# A nanobody against a DUF4258 domain-containing protein

The target was a DUF4258 domain-containing protein from Anaerovibrio. Its binding site combined a positively charged helical face, strands bearing valine and tyrosine side chains, and loops with several acidic residues. The binder was a nanobody (VHH). All structures and binding effects were predicted in silico, and none was measured.

Target sequence: MDIEHIKQRCRDGLIAMSLHVEKRMVDRQITRKEIVEVILQGEIIEEYPNDWPHPSCLIFGCTINGRYLHVVVAIEPLLLRLVTVYEPDPEIFPDMKHRRKE

Starting nanobody: QVQLVESGGGLVQAGGSLRLSCAASRRSDRISGMAWFRQAPGKEREFVAKIDFGDSSTTYGDSVKGRFTISRDKGKNTVYLQMDSLKPEDTAVYYCAALKKPNDSYDYKDFDYWGQGTQVTVSS

Predicted starting complex, target first:
């Protein structure tokens, strides 16, 4: 997957999310603005090329205010589909990016 | 392939409690979350509870909120379902399920790995 194509779709405002995902964003206190910030400055840290119906990836990045997020997007023909977003638990991800072993 | 093993099912009177366990039976590739589903005879498989391994958040089905609690052993692929104030309507086969990637879905079709199930029977 090409992170620069993902960022371009994000700049073009081509990000879709379901009502279910929007409710989870509210529960996690994460805004659409923060998701955009993370994607535009982020990097792919995991790929799921065999996902159905479309391939997806996990993007790691930081908001302008210093908040680290994990964003999973599916790559649809015309847009990005937000699968989930959360702030990684530092007990699980000490550097916000790599899972603690053990 | 990941194998999930449930335990803790059984017969209990209404108002009672049970604790279910689910563990991966061998080291696996990444697991990003685990959940419980249940299925009563003649009914569709129903979401019960989920814990996301990325941020440790938990989610519950409406019919079990306030009575059931999902938890995880820190850093392990083992989860528990504490079931309190059990009702005859909770009688079902309870299935453990797991996700490879982080996913907000409650649809059983989106889960990658499944256990064989454990019977819970709540008598009136």
């Amino acid at each position: 997957m090409d992170i620069e194509h993902i960022k371009q779709r994000c700049r073009d405002g081509l990000i879709a999310m379901s009502l279910h995902v929007e409710k989870r964003m509210v529960d996690r206190q994460i805004t659409r603005k923060e998701i955009v910030e993370v994607i535009l400055q982020g990097e792919i840290i995991e790929e799921y090329p065999n996902d159905w119906p479309h391939p997806s990836c996990l993007i790691f990045g930081c908001t302008i205010n210093g908040r680290y997020l994990h964003v999973v997007v599916a790559i649809e023909p015309l847009l990005l589909r937000l699968v989930t977003v959360y702030e990684p638990d530092p007990e699980i991800f000490p550097d916000m990016k790599h899972r603690r072993k053990e | 392939q990941v194998q999930l093993v449930e335990s803790g099912g059984g017969l209990v009177q209404a108002g009672g409690s049970l604790r279910l366990s689910c563990a991966a039976s061998r080291r696996s590739d990444r697991i990003s979350g685990m959940a419980w589903f249940r299925q009563a005879p003649g009914k569709e498989r129903e979401f019960v509870a989920k814990i996301d391994f990325g941020d440790s958040s938990t989610t519950y089905g409406d019919s079990v909120k306030g009575r059931f609690t999902i938890s995880r052993d820190k850093g392990k692929n083992t989860v528990y379902l504490q079931m309190d104030s059990l009702k005859p309507e909770d009688t079902a086969v309870y299935y453990c399920a797991a996700l490879k990637k982080p996913n907000d879905s409650y649809d059983y079709k989106d889960f990658d790995y499944w256990g064989q199930g454990t019977q819970v029977t709540v008598s009136s």

Numbering ran sequentially along each chain and followed no antibody scheme. In the starting model, the binder's CDR1 loop met target E46 and R99, while CDR2 reached from the target's helical arginines, R24 and R28, across to its Y86 and D89. CDR3 lay against both the strands and the helix. Each candidate was made from the baseline, meaning the best design up to that point, and all mutations were in the binder.

## The basic helix and the neighbouring strands

The first candidate carried D52Y, replacing a CDR2 aspartate that formed salt bridges with target R24 and R28. With this mutation applied, predicted binding was greatly reduced. The tyrosine variant could not be placed reliably on the target, so its contacts were unknown. A bulky, neutral ring was presumably a poor substitute for a small carboxylate beside the arginines.

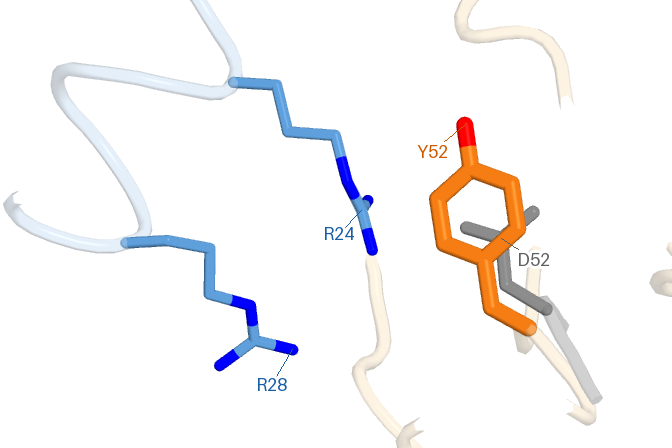
D52Y is shown with target R24 and R28, with the old side chain in gray, the new one in orange and target residues in blue. In every panel, a dashed line is a polar contact in that particular model; only those that persist from model to model count as bonds in the text.

D29E+N103D changed a CDR1 residue with no lasting target contact and a CDR3 residue that rested against target V83. Carrying both, the binder formed a stronger predicted interaction than the starting design, and it became the baseline. Binder E29 still found no steady partner, and D103 stayed against target V83. Nearby, binder D104 gained a backbone-to-backbone hydrogen bond with that valine, while binder K101 lost a hydrogen bond to target S56. Better backbone pairing may have helped, but neither mutation could be credited alone.

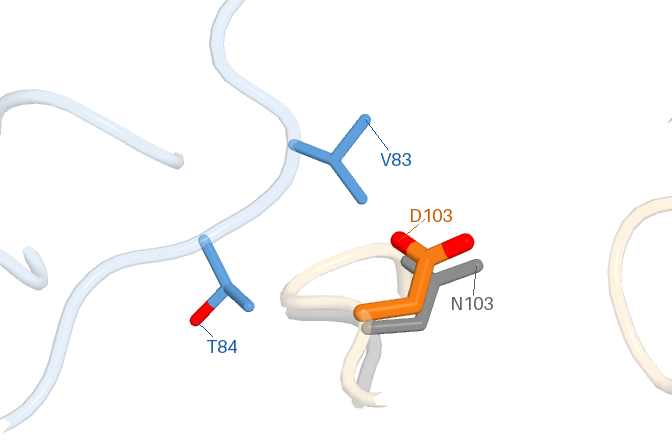
N103D is shown beside target V83 and T84.

G54I added a side chain at a CDR2 glycine whose backbone was hydrogen-bonded to that of target D89. When it was introduced into the baseline, modelled binding was severely weakened. The isoleucine lay against target Y86 and F93, but the backbone bond disappeared, as did the contact between binder D55 and target Y86. Making room for the branched side chain probably disturbed the loop more than the hydrophobic contacts could repay.

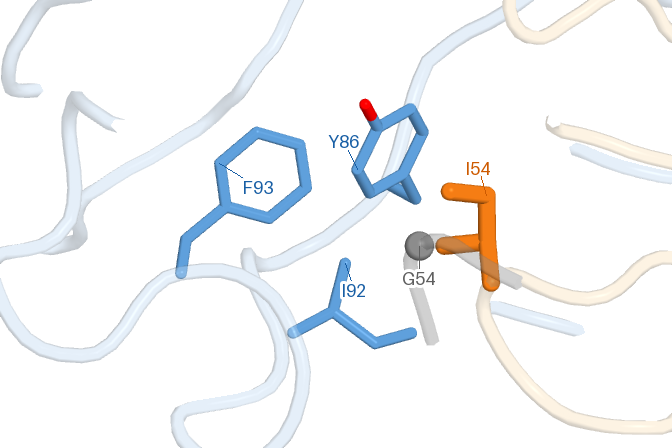
G54I is shown with target Y86, I92 and F93.

D55E lengthened an acidic side chain that paired with target R28 and leaned on target Y86. Against the baseline, it was predicted to lose on binding by a wide margin. Glutamate kept both interactions, yet binder S57 lost its hydrogen bonds to target R24 and R28. The extra methylene may have upset the spacing of this polar network, even with the charge preserved.

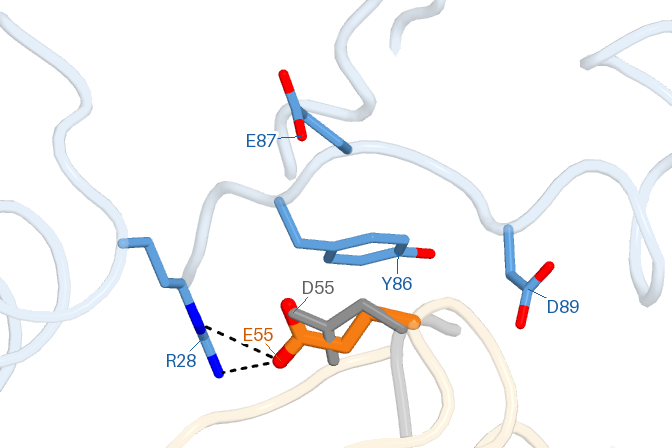
D55E is shown among target R28, Y86, E87 and D89.

## CDR3, CDR2 and the surface around target Y86

K101L+Y106D altered CDR3 at two places. The lysine had touched target Y48, S56 and V72 and formed a salt bridge with target D51, while the tyrosine had rested on target H20. The model estimated that the pair sharply diminished binding. Leucine kept only a contact with target D51, without the charge pairing, and binder D106 had no stable partner. Binder P102 and D103 also lost contact with target Y86 and V83, respectively. Either mutation, or both, could have loosened the loop's hold.

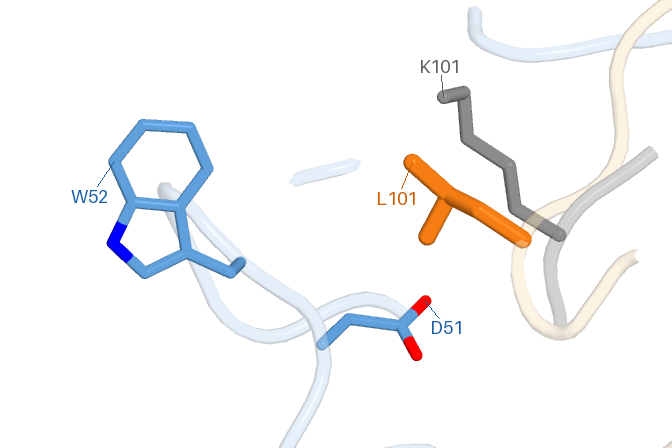
K101L is shown near target D51 and W52, with the old binder superimposed on the new pose.

P102I replaced the CDR3 proline seated against target V72 and Y86. With isoleucine there, binding was expected to be much reduced. No dependable arrangement of the complex emerged, so contacts could not explain the result. Proline restricts its own backbone, and that restraint may have helped shape the loop.

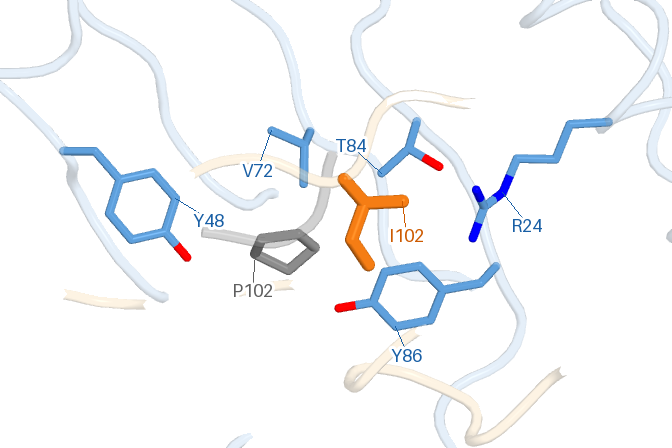
P102I is shown with target R24, Y48, V72, T84 and Y86.

D52Q put a neutral amide in place of the carboxylate bridging target R24 and R28. Carrying it, the binder formed a far weaker computed interaction than the baseline. Glutamine only grazed target R28 and Y86, and hydrogen bonds were lost from binder S57 to target R24 and from binder D104 to target V83. Together with D52Y, this suggested that the position needed a compact negative group, and that polarity alone was insufficient.

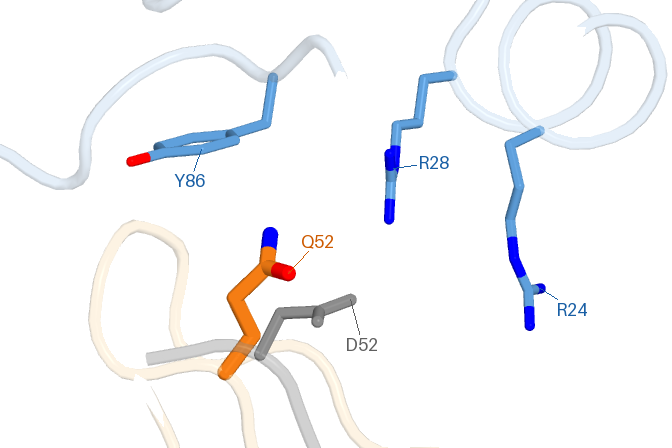
D52Q is shown beside target R24, R28 and Y86.

G54D placed an aspartate where glycine made its backbone bond to target D89. Once it was introduced, predicted binding was weakened. The aspartate contacted target Y86, but the backbone bond was again absent. The penalty was milder than with isoleucine, yet the shared loss suggested that this part of the loop relied on glycine's small size or conformational freedom.

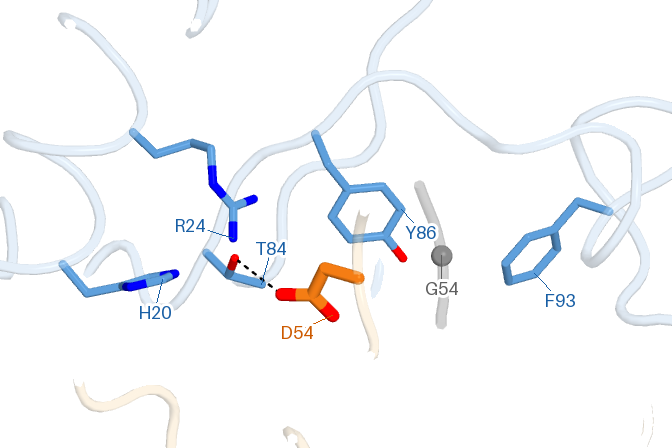
G54D is shown with target H20, R24, T84, Y86 and F93.

P102Y exchanged the proline on target V72 and Y86 for an aromatic residue. In the prediction, it lost heavily to the baseline on binding. Tyrosine retained those partners, added target Y48 and T84, and hydrogen-bonded to target R99. However, binder D104 lost its backbone hydrogen bond to target H20, and binder S57 its bond to target R24. Proline's compact, rigid shape seemed to matter more than a larger contact surface.

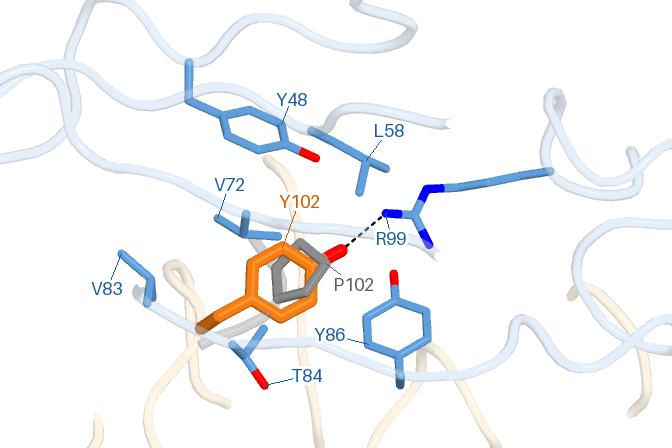
P102Y is shown among target residues including Y48, V72, T84, Y86 and R99.

## The polar network around target H20, R24 and R28

K101T+D104S substituted small hydroxyl residues for two charged ones. Binder K101 had paired with target D51 and lain across the strands. Binder D104 had formed a salt bridge with target R28, touched target R24, and made hydrogen bonds with target H20, V83 and T84. By the model's estimate, the pair greatly diminished binding. Threonine still touched target Y48 and hydrogen-bonded to target D51, but serine made only glancing contacts, and binder D52 lost its bridge to target R28. Lost charge pairing was a plausible cause, although the two mutations' shares could not be separated.

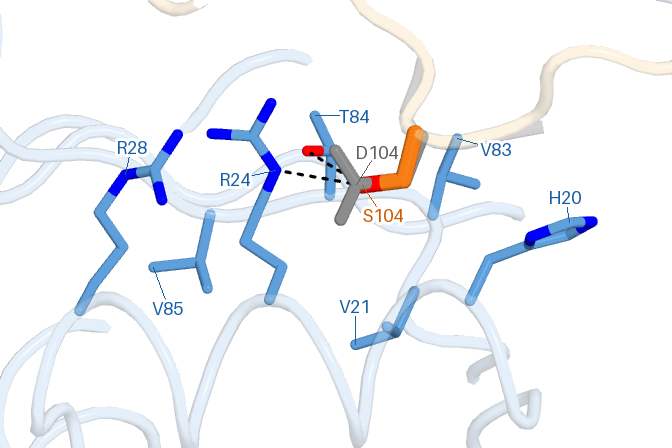
D104S is shown with target residues including H20, R24, R28, V83 and T84.

D104T changed only the aspartate that linked the target's helix to its strand residues V83 and T84. With this mutation applied, modelled binding fell steeply. Threonine rested against target H20 and R24 but reproduced neither the salt bridge nor the hydrogen bonds, and binder D52 again lost its bridge to target R28. The aspartate thus appeared to be an anchor in its own right, perhaps also holding that arginine in place for CDR2.

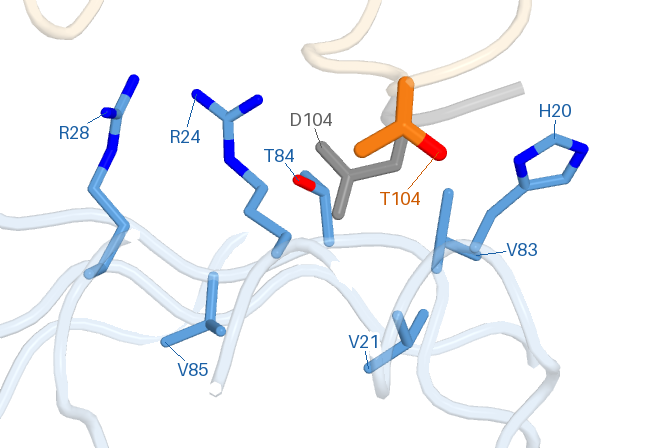
D104T is shown with target H20, V21, R24, R28, V83, T84 and V85.

D55F replaced the CDR2 aspartate that paired with target R28 and touched target Y86. The resulting binder was predicted to interact far more weakly than the baseline. Phenylalanine lay against both residues but could form no salt bridge. Binder D52 also lost its bridges to the arginines, and binder S57 its hydrogen bond to target R24. As with D55E, a change here seemed to spread through the surrounding network.

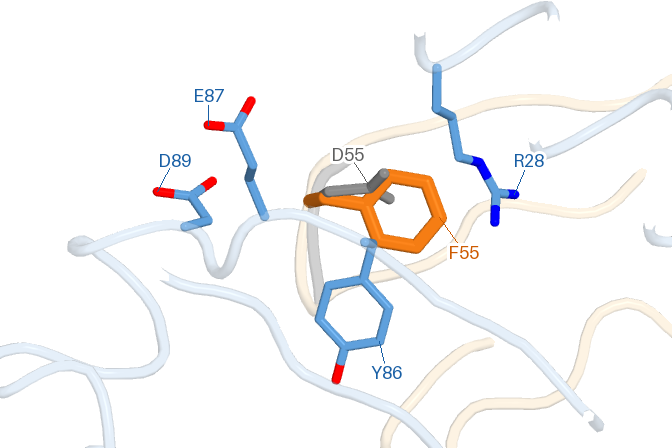
D55F is shown among target R28, Y86, E87 and D89.

Y106I exchanged the CDR3 tyrosine resting on target H20 for a smaller aliphatic residue. When it was introduced, predicted binding improved, and the mutation joined D29E+N103D in the baseline. Isoleucine touched the same histidine, and no other contact changed, so the contacts did not explain the gain. It may simply have fitted that surface more comfortably.

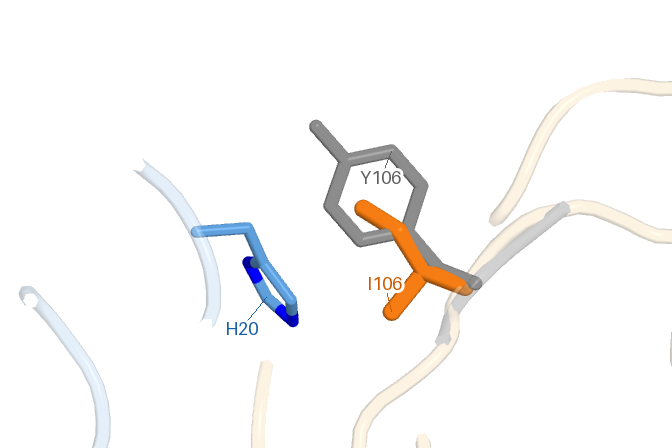
Y106I is shown beside target H20.

G54R+D55V changed both the glycine bonded to target D89 and the aspartate that engaged target R28 and Y86. Against the new baseline, the pair was expected to lose badly on binding. The arginine formed a salt bridge with target E46 and touched target Y86 and F93, but came close to the like charge of target R99. Valine kept only the contact with target Y86. The binder shifted on the target, and its D52 lost the bridges to target R24 and R28. The new salt bridge apparently could not make up for the disrupted network.

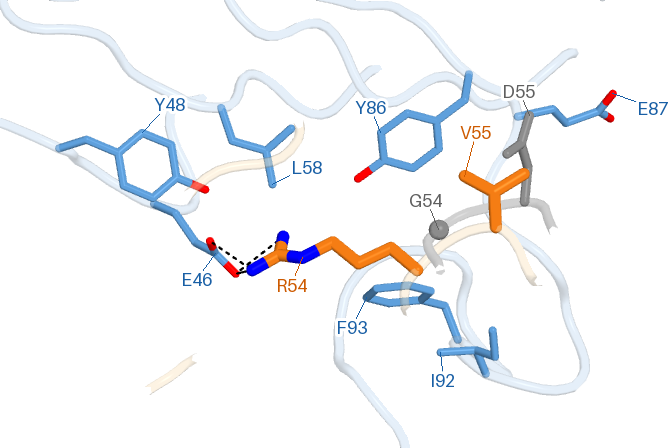
G54R+D55V is shown with target residues including E46, Y48, Y86 and F93.

## Target V83 and the rim of the site

D103N restored the original asparagine at the position lying against target V83. The model estimated that binding was essentially unchanged, and the baseline kept D103. Asparagine made the same contact, which suggested that charge mattered little here. The earlier gain from D29E+N103D therefore remained unexplained: D29E might have contributed, but it was not tested alone.

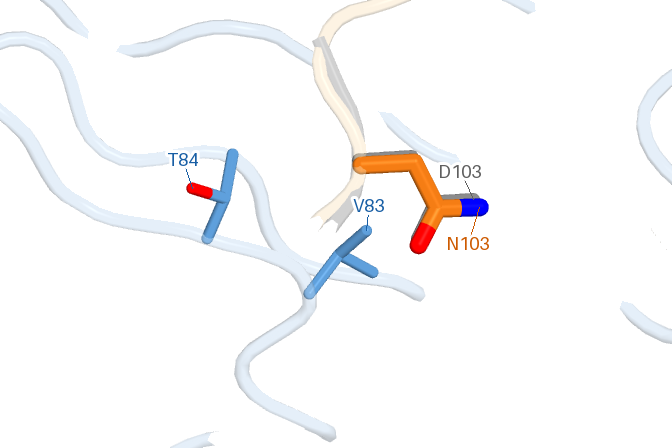
D103N is shown beside target V83 and T84.

R27E+D103V reversed the charge of a CDR1 arginine that paired with target E102, and placed a hydrophobic residue at the position touching target V83. With both applied, computed binding was greatly reduced. Binder E27 found no steady partner, valine still touched target V83, and binder I106 lost contact with target H20. The broken salt bridge could have been responsible, as could a distortion of CDR3 by the branched valine.

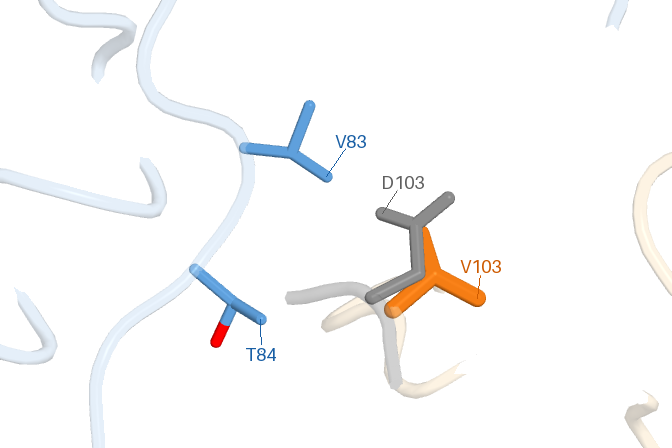
D103V is shown with target V83 and T84.

I31V shortened a CDR1 side chain that only brushed target R99. Carrying it, the binder formed a predicted interaction that roughly matched the baseline's, and the mutation was not kept. Valine had no persistent target contact, so the missing methyl group had probably contributed little.

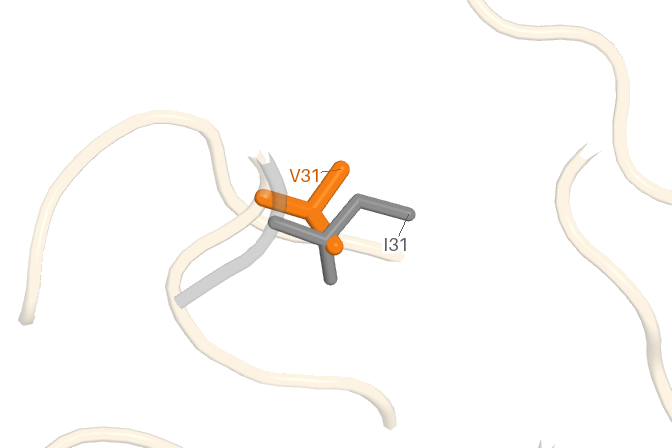
I31V is shown with no target residue near enough to be drawn.

T59E replaced a CDR2 threonine that lay at the limit of contact with target H20 and R24. When it was introduced into the baseline, modelled binding improved, and the mutation was retained. Glutamate hydrogen-bonded to target H20, formed salt bridges with target K23 and R24, and lay against that arginine. Its length and negative charge probably let it engage a part of the basic helix that threonine could scarcely reach.

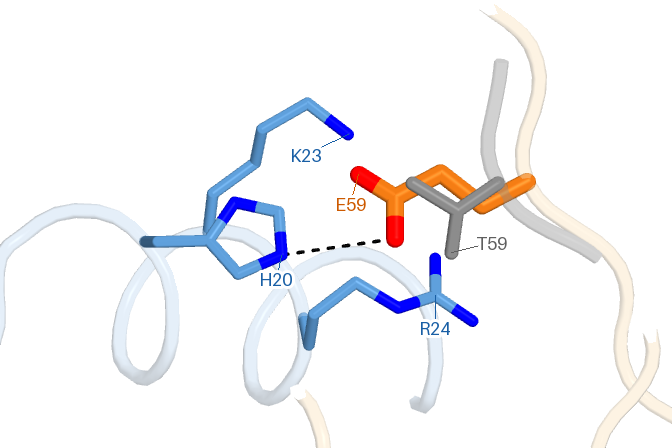
T59E is shown with target H20, K23 and R24.

## The interface as a whole

The best design carried D29E+T59E+N103D+Y106I. It was predicted to bind far better than the starting nanobody, and its interface was modelled with confidence.

Final nanobody: QVQLVESGGGLVQAGGSLRLSCAASRRSERISGMAWFRQAPGKEREFVAKIDFGDSSTEYGDSVKGRFTISRDKGKNTVYLQMDSLKPEDTAVYYCAALKKPDDSIDYKDFDYWGQGTQVTVSS

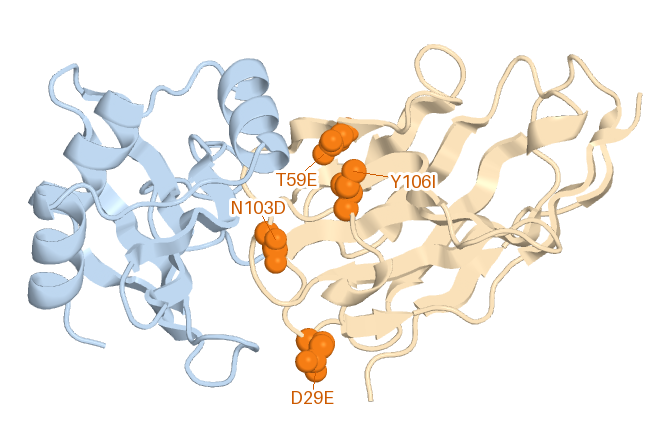
The whole final complex is shown with the target in pale blue, the binder in pale orange and the side chains that differ from the start as orange spheres.

The predictions favored, above all, well-placed acidic side chains facing the target's basic helix. In the final model, binder D52, D55 and D104 converged on target R28, binder E59 engaged target K23 and R24, and binder S57 added hydrogen bonds to the arginines. Neutral replacements for those aspartates were disfavored, as was the longer glutamate at binder position 55. Added charge helped at position 59, where little existing contact had to be given up.

Elsewhere on the binder, the predictions favored glycine at 54 for its backbone bond to target D89, proline at 102 against target V72 and Y86, and isoleucine at 106 against target H20. Binder position 103 accepted aspartate or asparagine, and position 31 isoleucine or valine. Keeping binder K101 opposite target D51, and binder R27 near target E102, also seemed prudent, although both were changed only in double mutants. The main thing to avoid was added bulk at binder positions 52, 54, 55 and 102, where any new contacts came at the expense of the hydrogen bonds and salt bridges that appeared to hold the interface together.